# Reshaping a nanobody against polyketide synthase D

The target is phthiocerol/phenolphthiocerol synthesis type-I polyketide synthase D from Archangiaceae, possibly just one domain of it. The site is a mostly helical patch that includes the start of the chain.

Target sequence: MITSDELEQWLKAMVATRTRLSPDAIDVNLPLDELGIDSMEAVALAGELETLLKRRVEPTVLWDYRTLRALSRALTGEQQAPPPSATDGMSDAEVEALLRKMTGTKS

Starting nanobody (VHH): QVQLVESGGGLVQPGGSLRLSCAASGFTLRVFSVAWFRQAPGKEREGVSWLSNIGDATTYVDSVKDRFTISRHNANNTVYLQMNMLKPEDTAIYYCAAGPTFSRRIPPGQANYWGQGTQVTVSS

In silico complex, binder last:
Amino acid sequence: MITSDELEQWLKAMVATRTRLSPDAIDVNLPLDELGIDSMEAVALAGELETLLKRRVEPTVLWDYRTLRALSRALTGEQQAPPPSATDGMSDAEVEALLRKMTGTKS
Amino acid sequence: QVQLVESGGGLVQPGGSLRLSCAASGFTLRVFSVAWFRQAPGKEREGVSWLSNIGDATTYVDSVKDRFTISRHNANNTVYLQMNMLKPEDTAIYYCAAGPTFSRRIPPGQANYWGQGTQVTVSS
């Protein structure tokens, strides 16, 4: 069973491979877009995560949690995930509003 | 500090056996793919064996197949390379390396972590 810390180390290494930096140089508290992860890379990373975790990982989850640390905690059950069906049938505006509410509930 | 450390090399007669160890400190090796590379005098570094972080699938180059076995021991954060039926052409510095994927053989330039190497010499 993978822990949050183990997944974080793995994510740092995946990003570090792209940037030719040591994994220890990757700041897990930066937003993913500041780490140079675009939509194509997010889809690729989601696929690698599905393989590692042996379960479905939607690429949108990478944006829902914004940082490698938050993502690793969410995927290992250390942080509340958005309800899986919360966005079904919602417009883009409604999804954005929901995500804003979830960000605003963090204190 | 993050590092990989190889050990277990030495001088052995042809037909003999050695077990190399690759111990990680500062990170958890169990979620990483691990590979062994070797570099003989005057030659390029070449891959020898690969162990995936997915299902512990293993791959070997043909020249060591059925003689070498790579295995993962998560309790001590270590990967081993059991080398049997050693030949003089197996003489090299052996390096372990780790990276986050193992869907294919990892080229040396794509591994995140490297050990310093351990010498294996097969001679009568």
């Amino acid at each position: 069973m993978i822990t949050s810390d183990e997944l974080e180390q793995w994510l740092k290494a995946m990003v570090a491979t792209r940037t030719r930096l040591s994994p220890d140089a990757i700041d897990v508290n930066l937003p993913l877009d500041e780490l140079g992860i675009d939509s194509m890379e997010a889809v690729a990373l989601a696929g690698e995560l599905e393989t590692l975790l042996k379960r479905r990982v939607e690429p949108t989850v990478l944006w829902d949690y914004r940082t490698l640390r938050a993502l690793s905690r969410a995927l290992t059950g250390e942080q509340q995930a958005p309800p899986p069906s919360a966005t079904d049938g919602m417009s883009d505006a409604e999804v954005e509003a929901l995500l804003r509410k979830m960000t605003g509930t963090k204190s | 500090q993050v590092q990989l450390v190889e050990s277990g090399g030495g001088l052995v007669q042809p037909g003999g056996s050695l077990r190399l160890s690759c111990a990680a400190s500062g990170f958890t090796l169990r979620v990483f793919s691990v590979a062994w590379f070797r570099q003989a005098p005057g030659k390029e570094r070449e891959g020898v064996s690969w162990l995936s972080n997915i299902g512990d699938a293993t791959t070997y180059v043909d020249s060591v197949k059925d003689r070498f076995t790579i295995s993962r021991h998560n309790a001590n954060n270590t990967v081993y390379l059991q080398m049997n039926m050693l030949k003089p052409e197996d003489t090299a510095i052996y390096y372990c390396a780790a990276g986050p994927t193992f869907s294919r053989r990892i080229p040396p330039g794509q591994a995140n972590y490297w050990g310093q190497g351990t010498q294996v010499t097969v001679s009568s």

All structures and binding outcomes here are computed, and none has been tested experimentally. Residues are numbered sequentially along each chain, without an antibody numbering scheme. Each variant changes the binder and is compared with the working design, the best one so far, which at first is the starting nanobody.

## Variant 1: F32Y and Y113W

Problem: Are F32Y and Y113W a good or bad idea for binding?

Solution: A bad idea; predicted binding drops sharply. In CDR1, Phe32 lies against the target's Trp10 and Ala13. Tyrosine hydrogen-bonds to the backbone of target Gln9 and Trp10 but leaves Ala13. In CDR3, Trp113 keeps tyrosine's contact with target Pro23 and adds Ala13. Both side chains grow, so crowding is possible, though the contacts alone do not explain the drop.

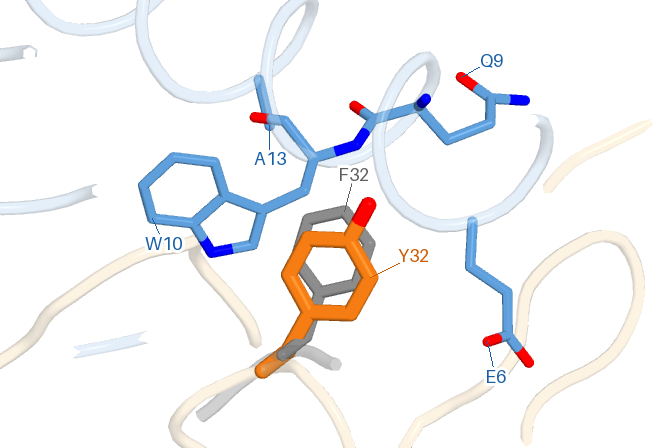
F32Y beside target Glu6, Gln9, Trp10 and Ala13, with the old side chain gray, the new one orange and target residues blue. The close-ups each come from a single predicted structure, whose polar contacts are dashed; the discussion ignores those that don't recur across predictions.

## Variant 2: V31F and Y113Q

Problem: With V31F and Y113Q, does the binder hold the target less or more avidly?

Solution: About equally avidly, by prediction. CDR1's Val31 touches target Ile2 and Trp10. Phenylalanine touches Ile2, Glu6 and Leu52 and makes a backbone hydrogen bond to Trp10. Gln113 lets go of target Pro23, while binder Arg30 and Asn112 lose polar contacts. Gains and losses may cancel.

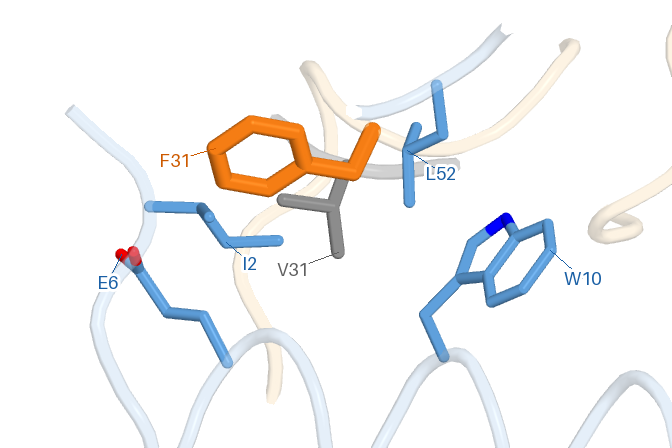
V31F with target Ile2, Glu6, Trp10 and Leu52.

## Variant 3: T28N, R30W and N53Y

Problem: Which binds more tightly, the T28N, R30W and N53Y variant or the working design?

Solution: The working design, by a wide predicted margin. Its Thr28 contacts target Glu6 and Gln9, its Arg30 forms a salt bridge with Glu6 and a hydrogen bond to the Met1 backbone, and CDR2's Asn53 grazes Trp10 and Leu52. The variant cannot be placed reliably. Tryptophan cannot make that salt bridge, but any of the three changes could be responsible.

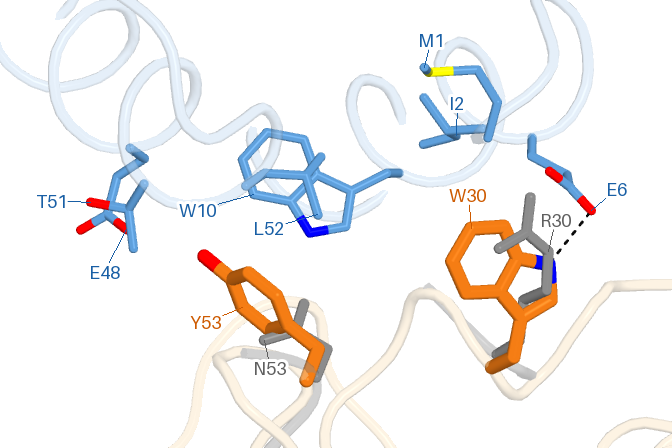
R30W and N53Y with target Met1, Glu6, Trp10, Leu52 and their neighbors.

## Variant 4: R30G and N112M

Problem: A colleague thinks R30G and N112M weaken binding. Is that true?

Solution: Yes, the prediction agrees. Gly30 gives up arginine's bonds to target Met1 and Glu6. CDR3's Asn112 hydrogen-bonds to target Thr17 and the Ala13 backbone, whereas methionine merely touches Pro23. Losing polar anchors in two loops probably explains the decline.

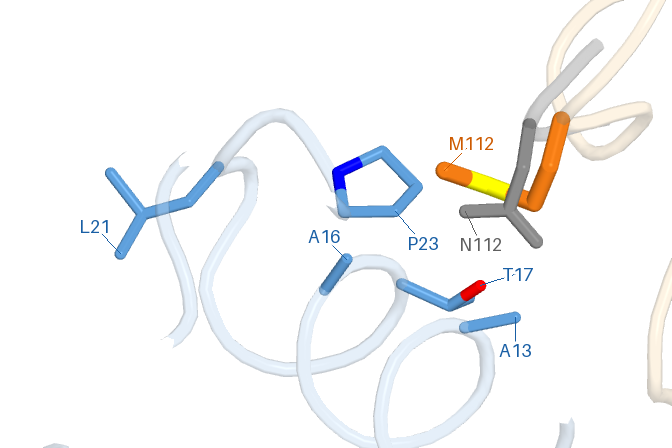
N112M near target Ala13, Thr17 and Pro23.

## Variant 5: R30T and N112Q

Problem: How would binding shift with R30T and N112Q?

Solution: It is predicted to weaken. Short, uncharged Thr30 only brushes target Glu6. Gln112 touches target Thr17 and Pro23 but makes neither of asparagine's hydrogen bonds. Its extra carbon may put the amide out of position.

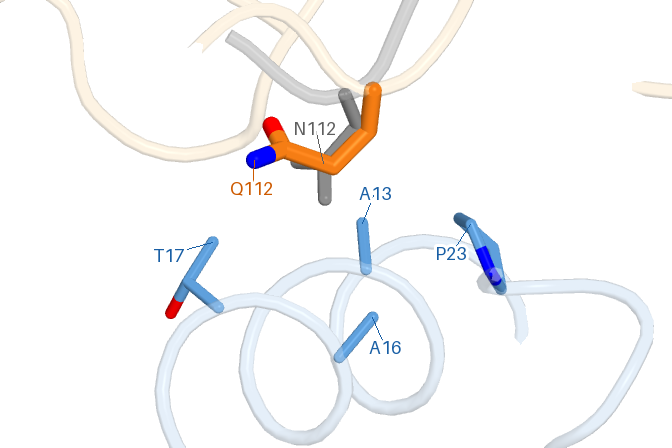
N112Q with target Ala13, Ala16, Thr17 and Pro23.

## Variant 6: R30Y and V31P

Problem: Are R30Y and V31P a good or bad idea?

Solution: A bad idea; predicted affinity falls. Pro31 keeps valine's contacts with target Ile2 and Trp10 and adds a backbone hydrogen bond to Trp10. Tyr30 finds no lasting partner, so the loss of arginine's bonds is the likelier cause.

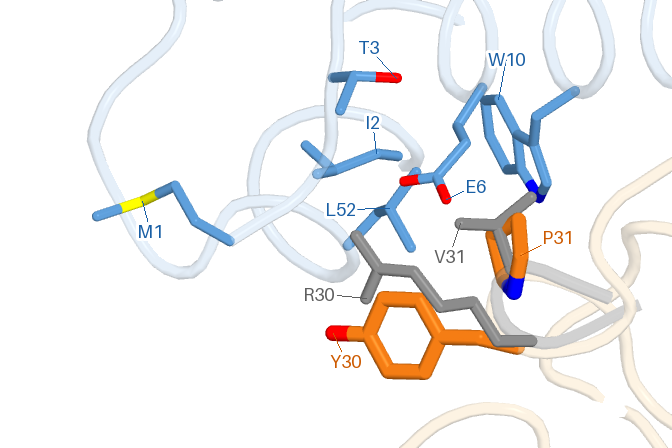
V31P and R30Y near target Met1, Ile2, Glu6 and Trp10.

## Variant 7: P100A and F102L

Problem: Do P100A and F102L make binding less or more avid?

Solution: More avid, by prediction, and this becomes the working design. In CDR3, Ala100 preserves proline's backbone hydrogen bond to target Trp10 and its fit against Trp10, Ala13 and Met14. Phe102 has no persistent contact, but leucine reaches target Trp10, Glu48 and Thr51. That added packing plausibly helps, although alanine may also free the loop to settle.

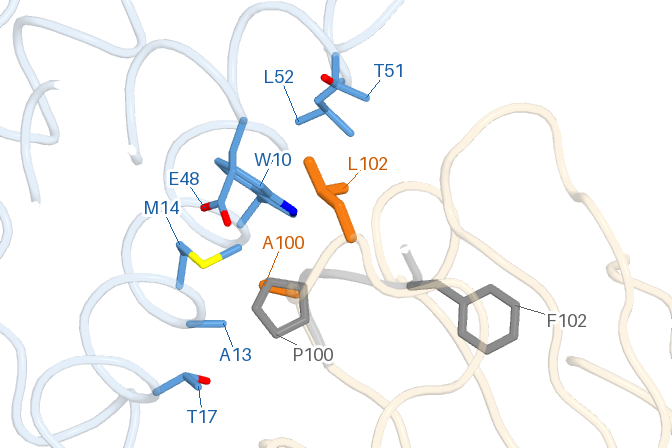
P100A and F102L near target Trp10, Ala13, Met14, Glu48 and Thr51.

## Variant 8: R30S, F32Y and I54L

Problem: Which binds more tightly, the R30S, F32Y and I54L variant or the working design?

Solution: The working design is predicted to be much tighter. Ser30 loses hold of target Met1 and Glu6. In CDR2, Ile54's contact with target Thr51 gives way to leucine's faint touch on Leu52. Tyr32 again hydrogen-bonds to the target's Gln9 backbone, which apparently cannot make up the losses.

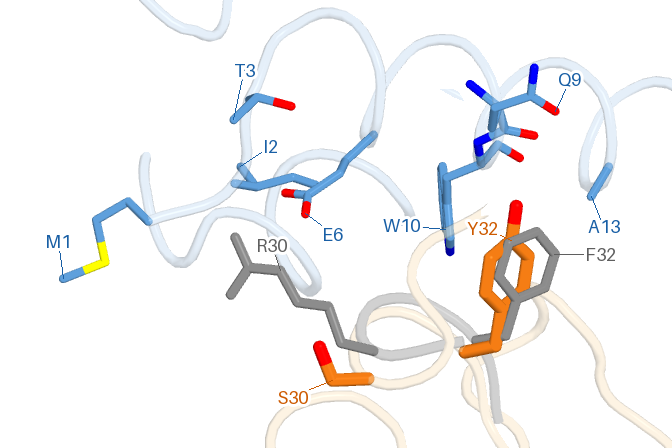
F32Y and R30S near target Met1, Glu6, Gln9, Trp10 and Ala13.

## Variant 9: T28K, N53E and I54H

Problem: Is a colleague right that T28K, N53E and I54H weaken binding?

Solution: Yes, greatly, according to the prediction. Lys28 touches target Glu6 without forming a salt bridge and loses threonine's backbone bond to Gln9. Glu53, like asparagine, makes only glancing contact. His54 trades packing against target Thr51 for backbone hydrogen bonds there and at Leu52, and touches Lys54. Binder Phe32, Gln110 and Asn112 each lose a contact, suggesting a wider disturbance.

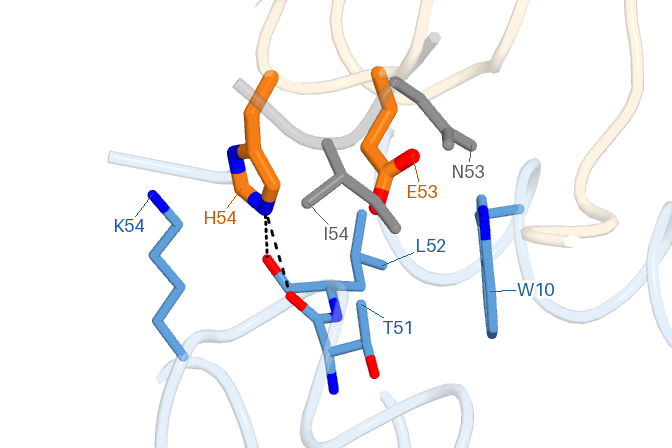
I54H and N53E with target Trp10, Thr51, Leu52 and Lys54.

## Variant 10: A100R, T101I and N112Q

Problem: How would A100R, T101I and N112Q shift binding?

Solution: It is predicted to weaken severely, and no dependable arrangement emerges. In the working design, Thr101 only skims target Met14 and Thr17, while Ala100 nestles against the Trp10 helix. Long, charged arginine probably does not fit there, and replacing Asn112 puts its hydrogen bonds at risk too.

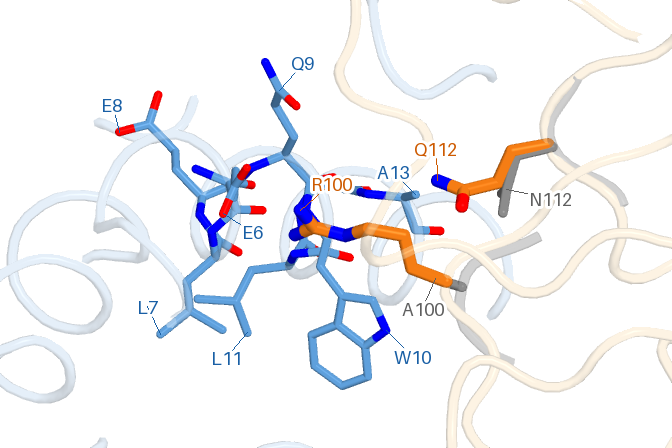
A100R and N112Q laid onto the earlier design's pose, with target residues Glu6 through Ala13.

## Variant 11: A100G and Y113R

Problem: Are A100G and Y113R a good or bad idea?

Solution: A bad idea; predicted binding drops steeply. Gly100 keeps the backbone bond to target Trp10 but loses the packing against Trp10, Ala13 and Met14. Arg113 retains target Pro23 and gains a salt bridge with Asp24, while binder Asn112 loses its bond to Ala13. Alanine's buried methyl group may be worth more than the new charge pair.

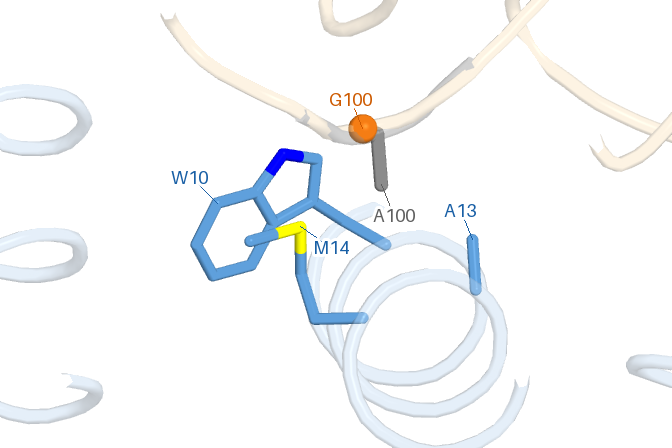
A100G with target Trp10, Ala13 and Met14.

## Variant 12: T28S, T101L and S103A

Problem: Do T28S, T101L and S103A make binding less or more avid?

Solution: More avid in the model, so all three are carried forward. Ser28 swaps threonine's backbone bond to target Gln9 for a hydrogen bond to Glu6, whose carboxylate suits a hydroxyl. Leu101 only grazes target Met14, and position 103 stays out of contact. Binder Ile54 and Gln110 each lose a contact, so the source of the gain is uncertain.

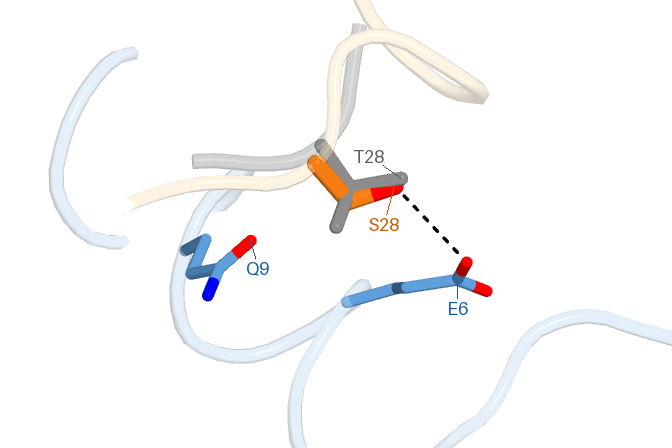
T28S with target Glu6 and Gln9.

## Variant 13: V31L, S33T and A103S

Problem: Which binds more tightly, the V31L, S33T and A103S variant or the working design?

Solution: Neither; they look equivalent in the prediction, and the working design stays. Leu31 adds target Glu6 and Leu52 to valine's Ile2 and Trp10, and binder Ile54 regains target Thr51. Positions 33 and 103 have no stable contact before or after. Why the extra packing brings no gain is unclear.

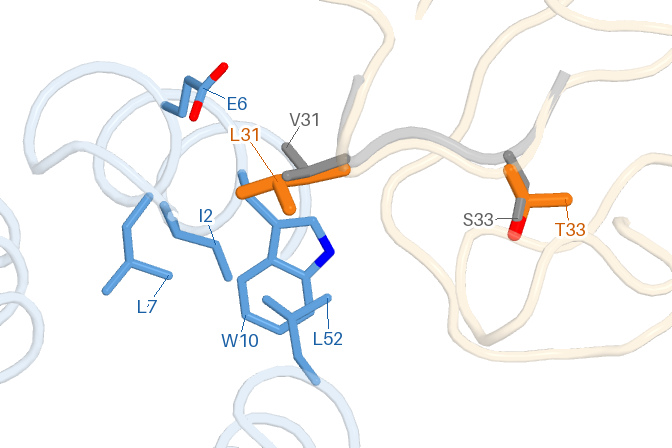
V31L and S33T with target Ile2, Glu6, Leu7, Trp10 and Leu52.

## Variant 14: G26R, R30N and N112S

Problem: Do G26R, R30N and N112S weaken binding, as a colleague suspects?

Solution: Yes, predicted binding is poorer. CDR1's position 26 stays clear of the target either way. Asn30 only brushes target Met1 and Glu6, and Ser112 keeps Pro23 but loses the bonds to Ala13 and Thr17. Both replacements are polar, yet seem too short to do the original jobs.

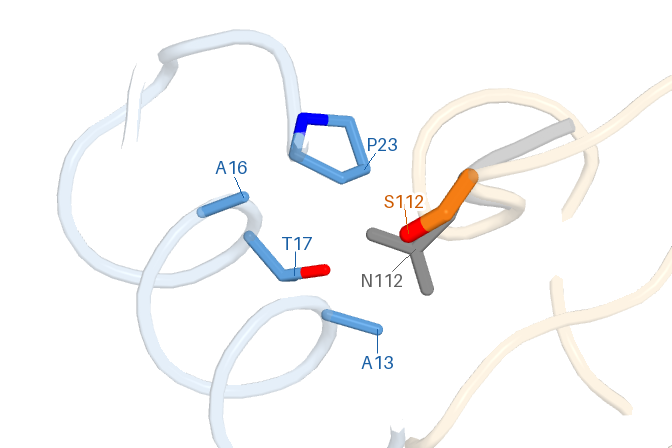
N112S with target Ala13, Ala16, Thr17 and Pro23.

## Variant 15: S28F and A100V

Problem: How would S28F and A100V shift binding?

Solution: It is expected to weaken greatly. Phe28 spreads over target Asp5, Glu6 and Gln9, exchanging the Glu6 hydrogen bond for a backbone bond to Gln9. Val100 keeps alanine's packing partners but loses the backbone bond to target Trp10. Binder Ile54 and Leu101 gain contacts, while Phe32 and Leu102 lose Trp10. Valine's branch may push the loop off that ring.

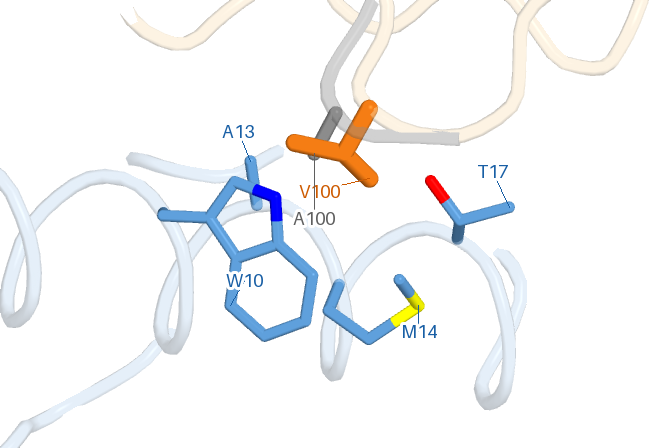
A100V with target Trp10, Ala13, Met14 and Thr17.

## Variant 16: F32W and A100Y

Problem: Are F32W and A100Y a good or bad idea?

Solution: A bad idea; predicted binding falls heavily, with no trustworthy placement. Phe32 and Ala100 both rest against target Trp10 and Ala13, so enlarging both probably overfills a shared space.

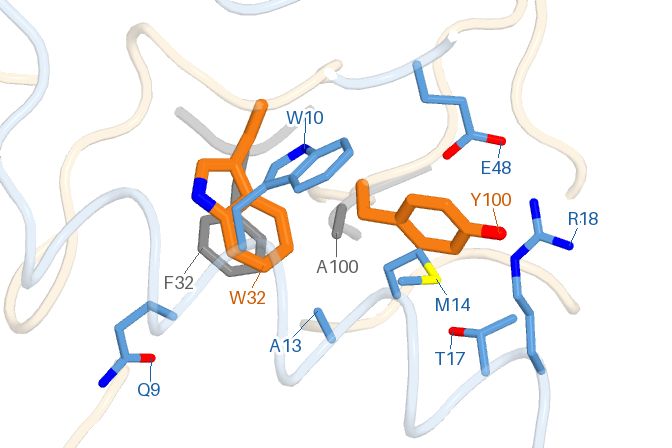
A100Y and F32W near target Gln9, Trp10, Ala13 and Met14.

## Variant 17: F27H and A100L

Problem: Do F27H and A100L make binding less or more avid?

Solution: Far less avid, by prediction, and the complex cannot be modelled with confidence. CDR1's Phe27 only skims target Gln9, though it may support its own loop. Leu100 is nonpolar like alanine but much larger, again suggesting a size limit beside target Trp10.

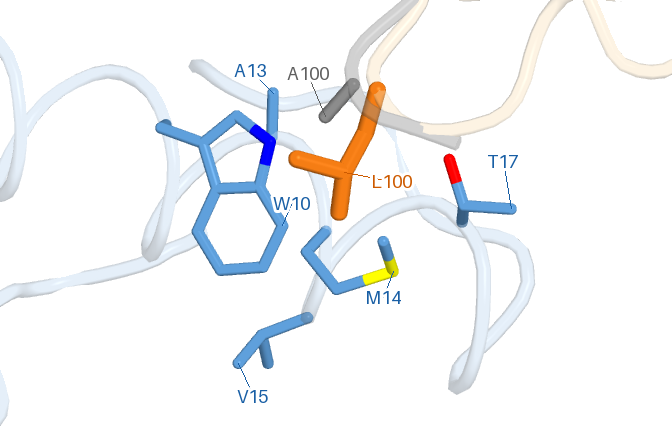
A100L laid onto the earlier design's pose, near target Trp10, Ala13 and Met14.

## Variant 18: V31L, N53P and A111M

Problem: Which binds more tightly, the V31L, N53P and A111M variant or the working design?

Solution: The variant is predicted to, and it becomes the working design. Leu31 again adds target Glu6 and Leu52. Pro53 drops asparagine's slight touch on target Trp10, and CDR3's position 111 remains out of contact. Binder Ile54 regains target Thr51, Leu101 settles against Met14 and Thr17, and Leu102 leaves Glu48. Since V31L brings no net gain in variant 13, Pro53 or Met111 may help indirectly by shaping the loops.

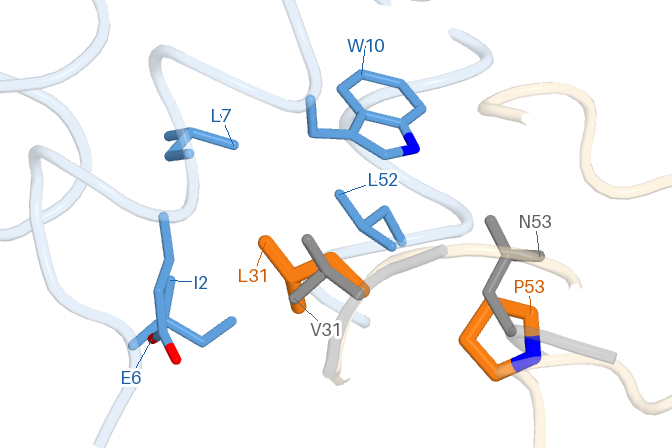
V31L and N53P with target Ile2, Glu6, Leu7, Trp10 and Leu52.

## The resulting design

Variant 18 is the best overall, with a confidently modelled interface and far better predicted binding than the start. It carries T28S, V31L, N53P, P100A, T101L, F102L, S103A and A111M.

Final sequence: QVQLVESGGGLVQPGGSLRLSCAASGFSLRLFSVAWFRQAPGKEREGVSWLSPIGDATTYVDSVKDRFTISRHNANNTVYLQMNMLKPEDTAIYYCAAGALLARRIPPGQMNYWGQGTQVTVSS

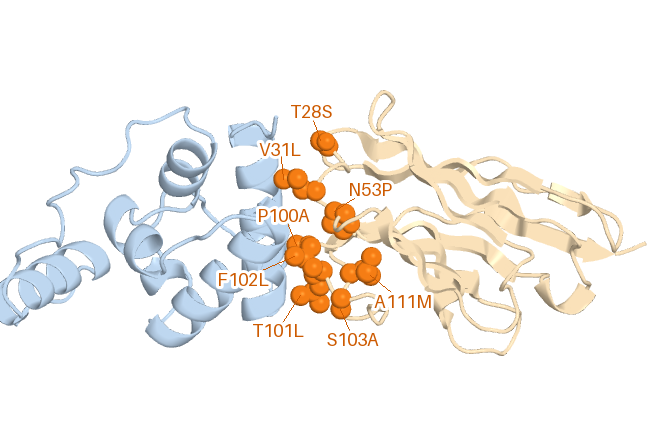
The whole final complex, with the target pale blue, the binder pale orange and side chains that differ from the start as orange spheres.

## What this target wants from a binder

Because changes always come in groups, these preferences are inferences. The predictions favor close nonpolar packing around target Trp10 from the binder's Leu31, Phe32, Ala100 and Leu102, with Leu101 and Ile54 extending it to target Met14 and Thr51. Position 100 appears to need a small side chain, alanine or proline, and a backbone hydrogen bond to Trp10. Position 31 is more forgiving about size.

They also favor polar anchors on both sides. Binder Arg30 holds target Glu6 and the Met1 backbone, with Ser28 also bonding to Glu6. Binder Asn112 holds target Thr17 and the Ala13 backbone, while Tyr113 covers Pro23.

The predictions argue against replacing Arg30 or Asn112, enlarging Phe32, or putting glycine, valine or anything larger at position 100. Every variant that does so fares worse, even when it gains a hydrogen bond or salt bridge.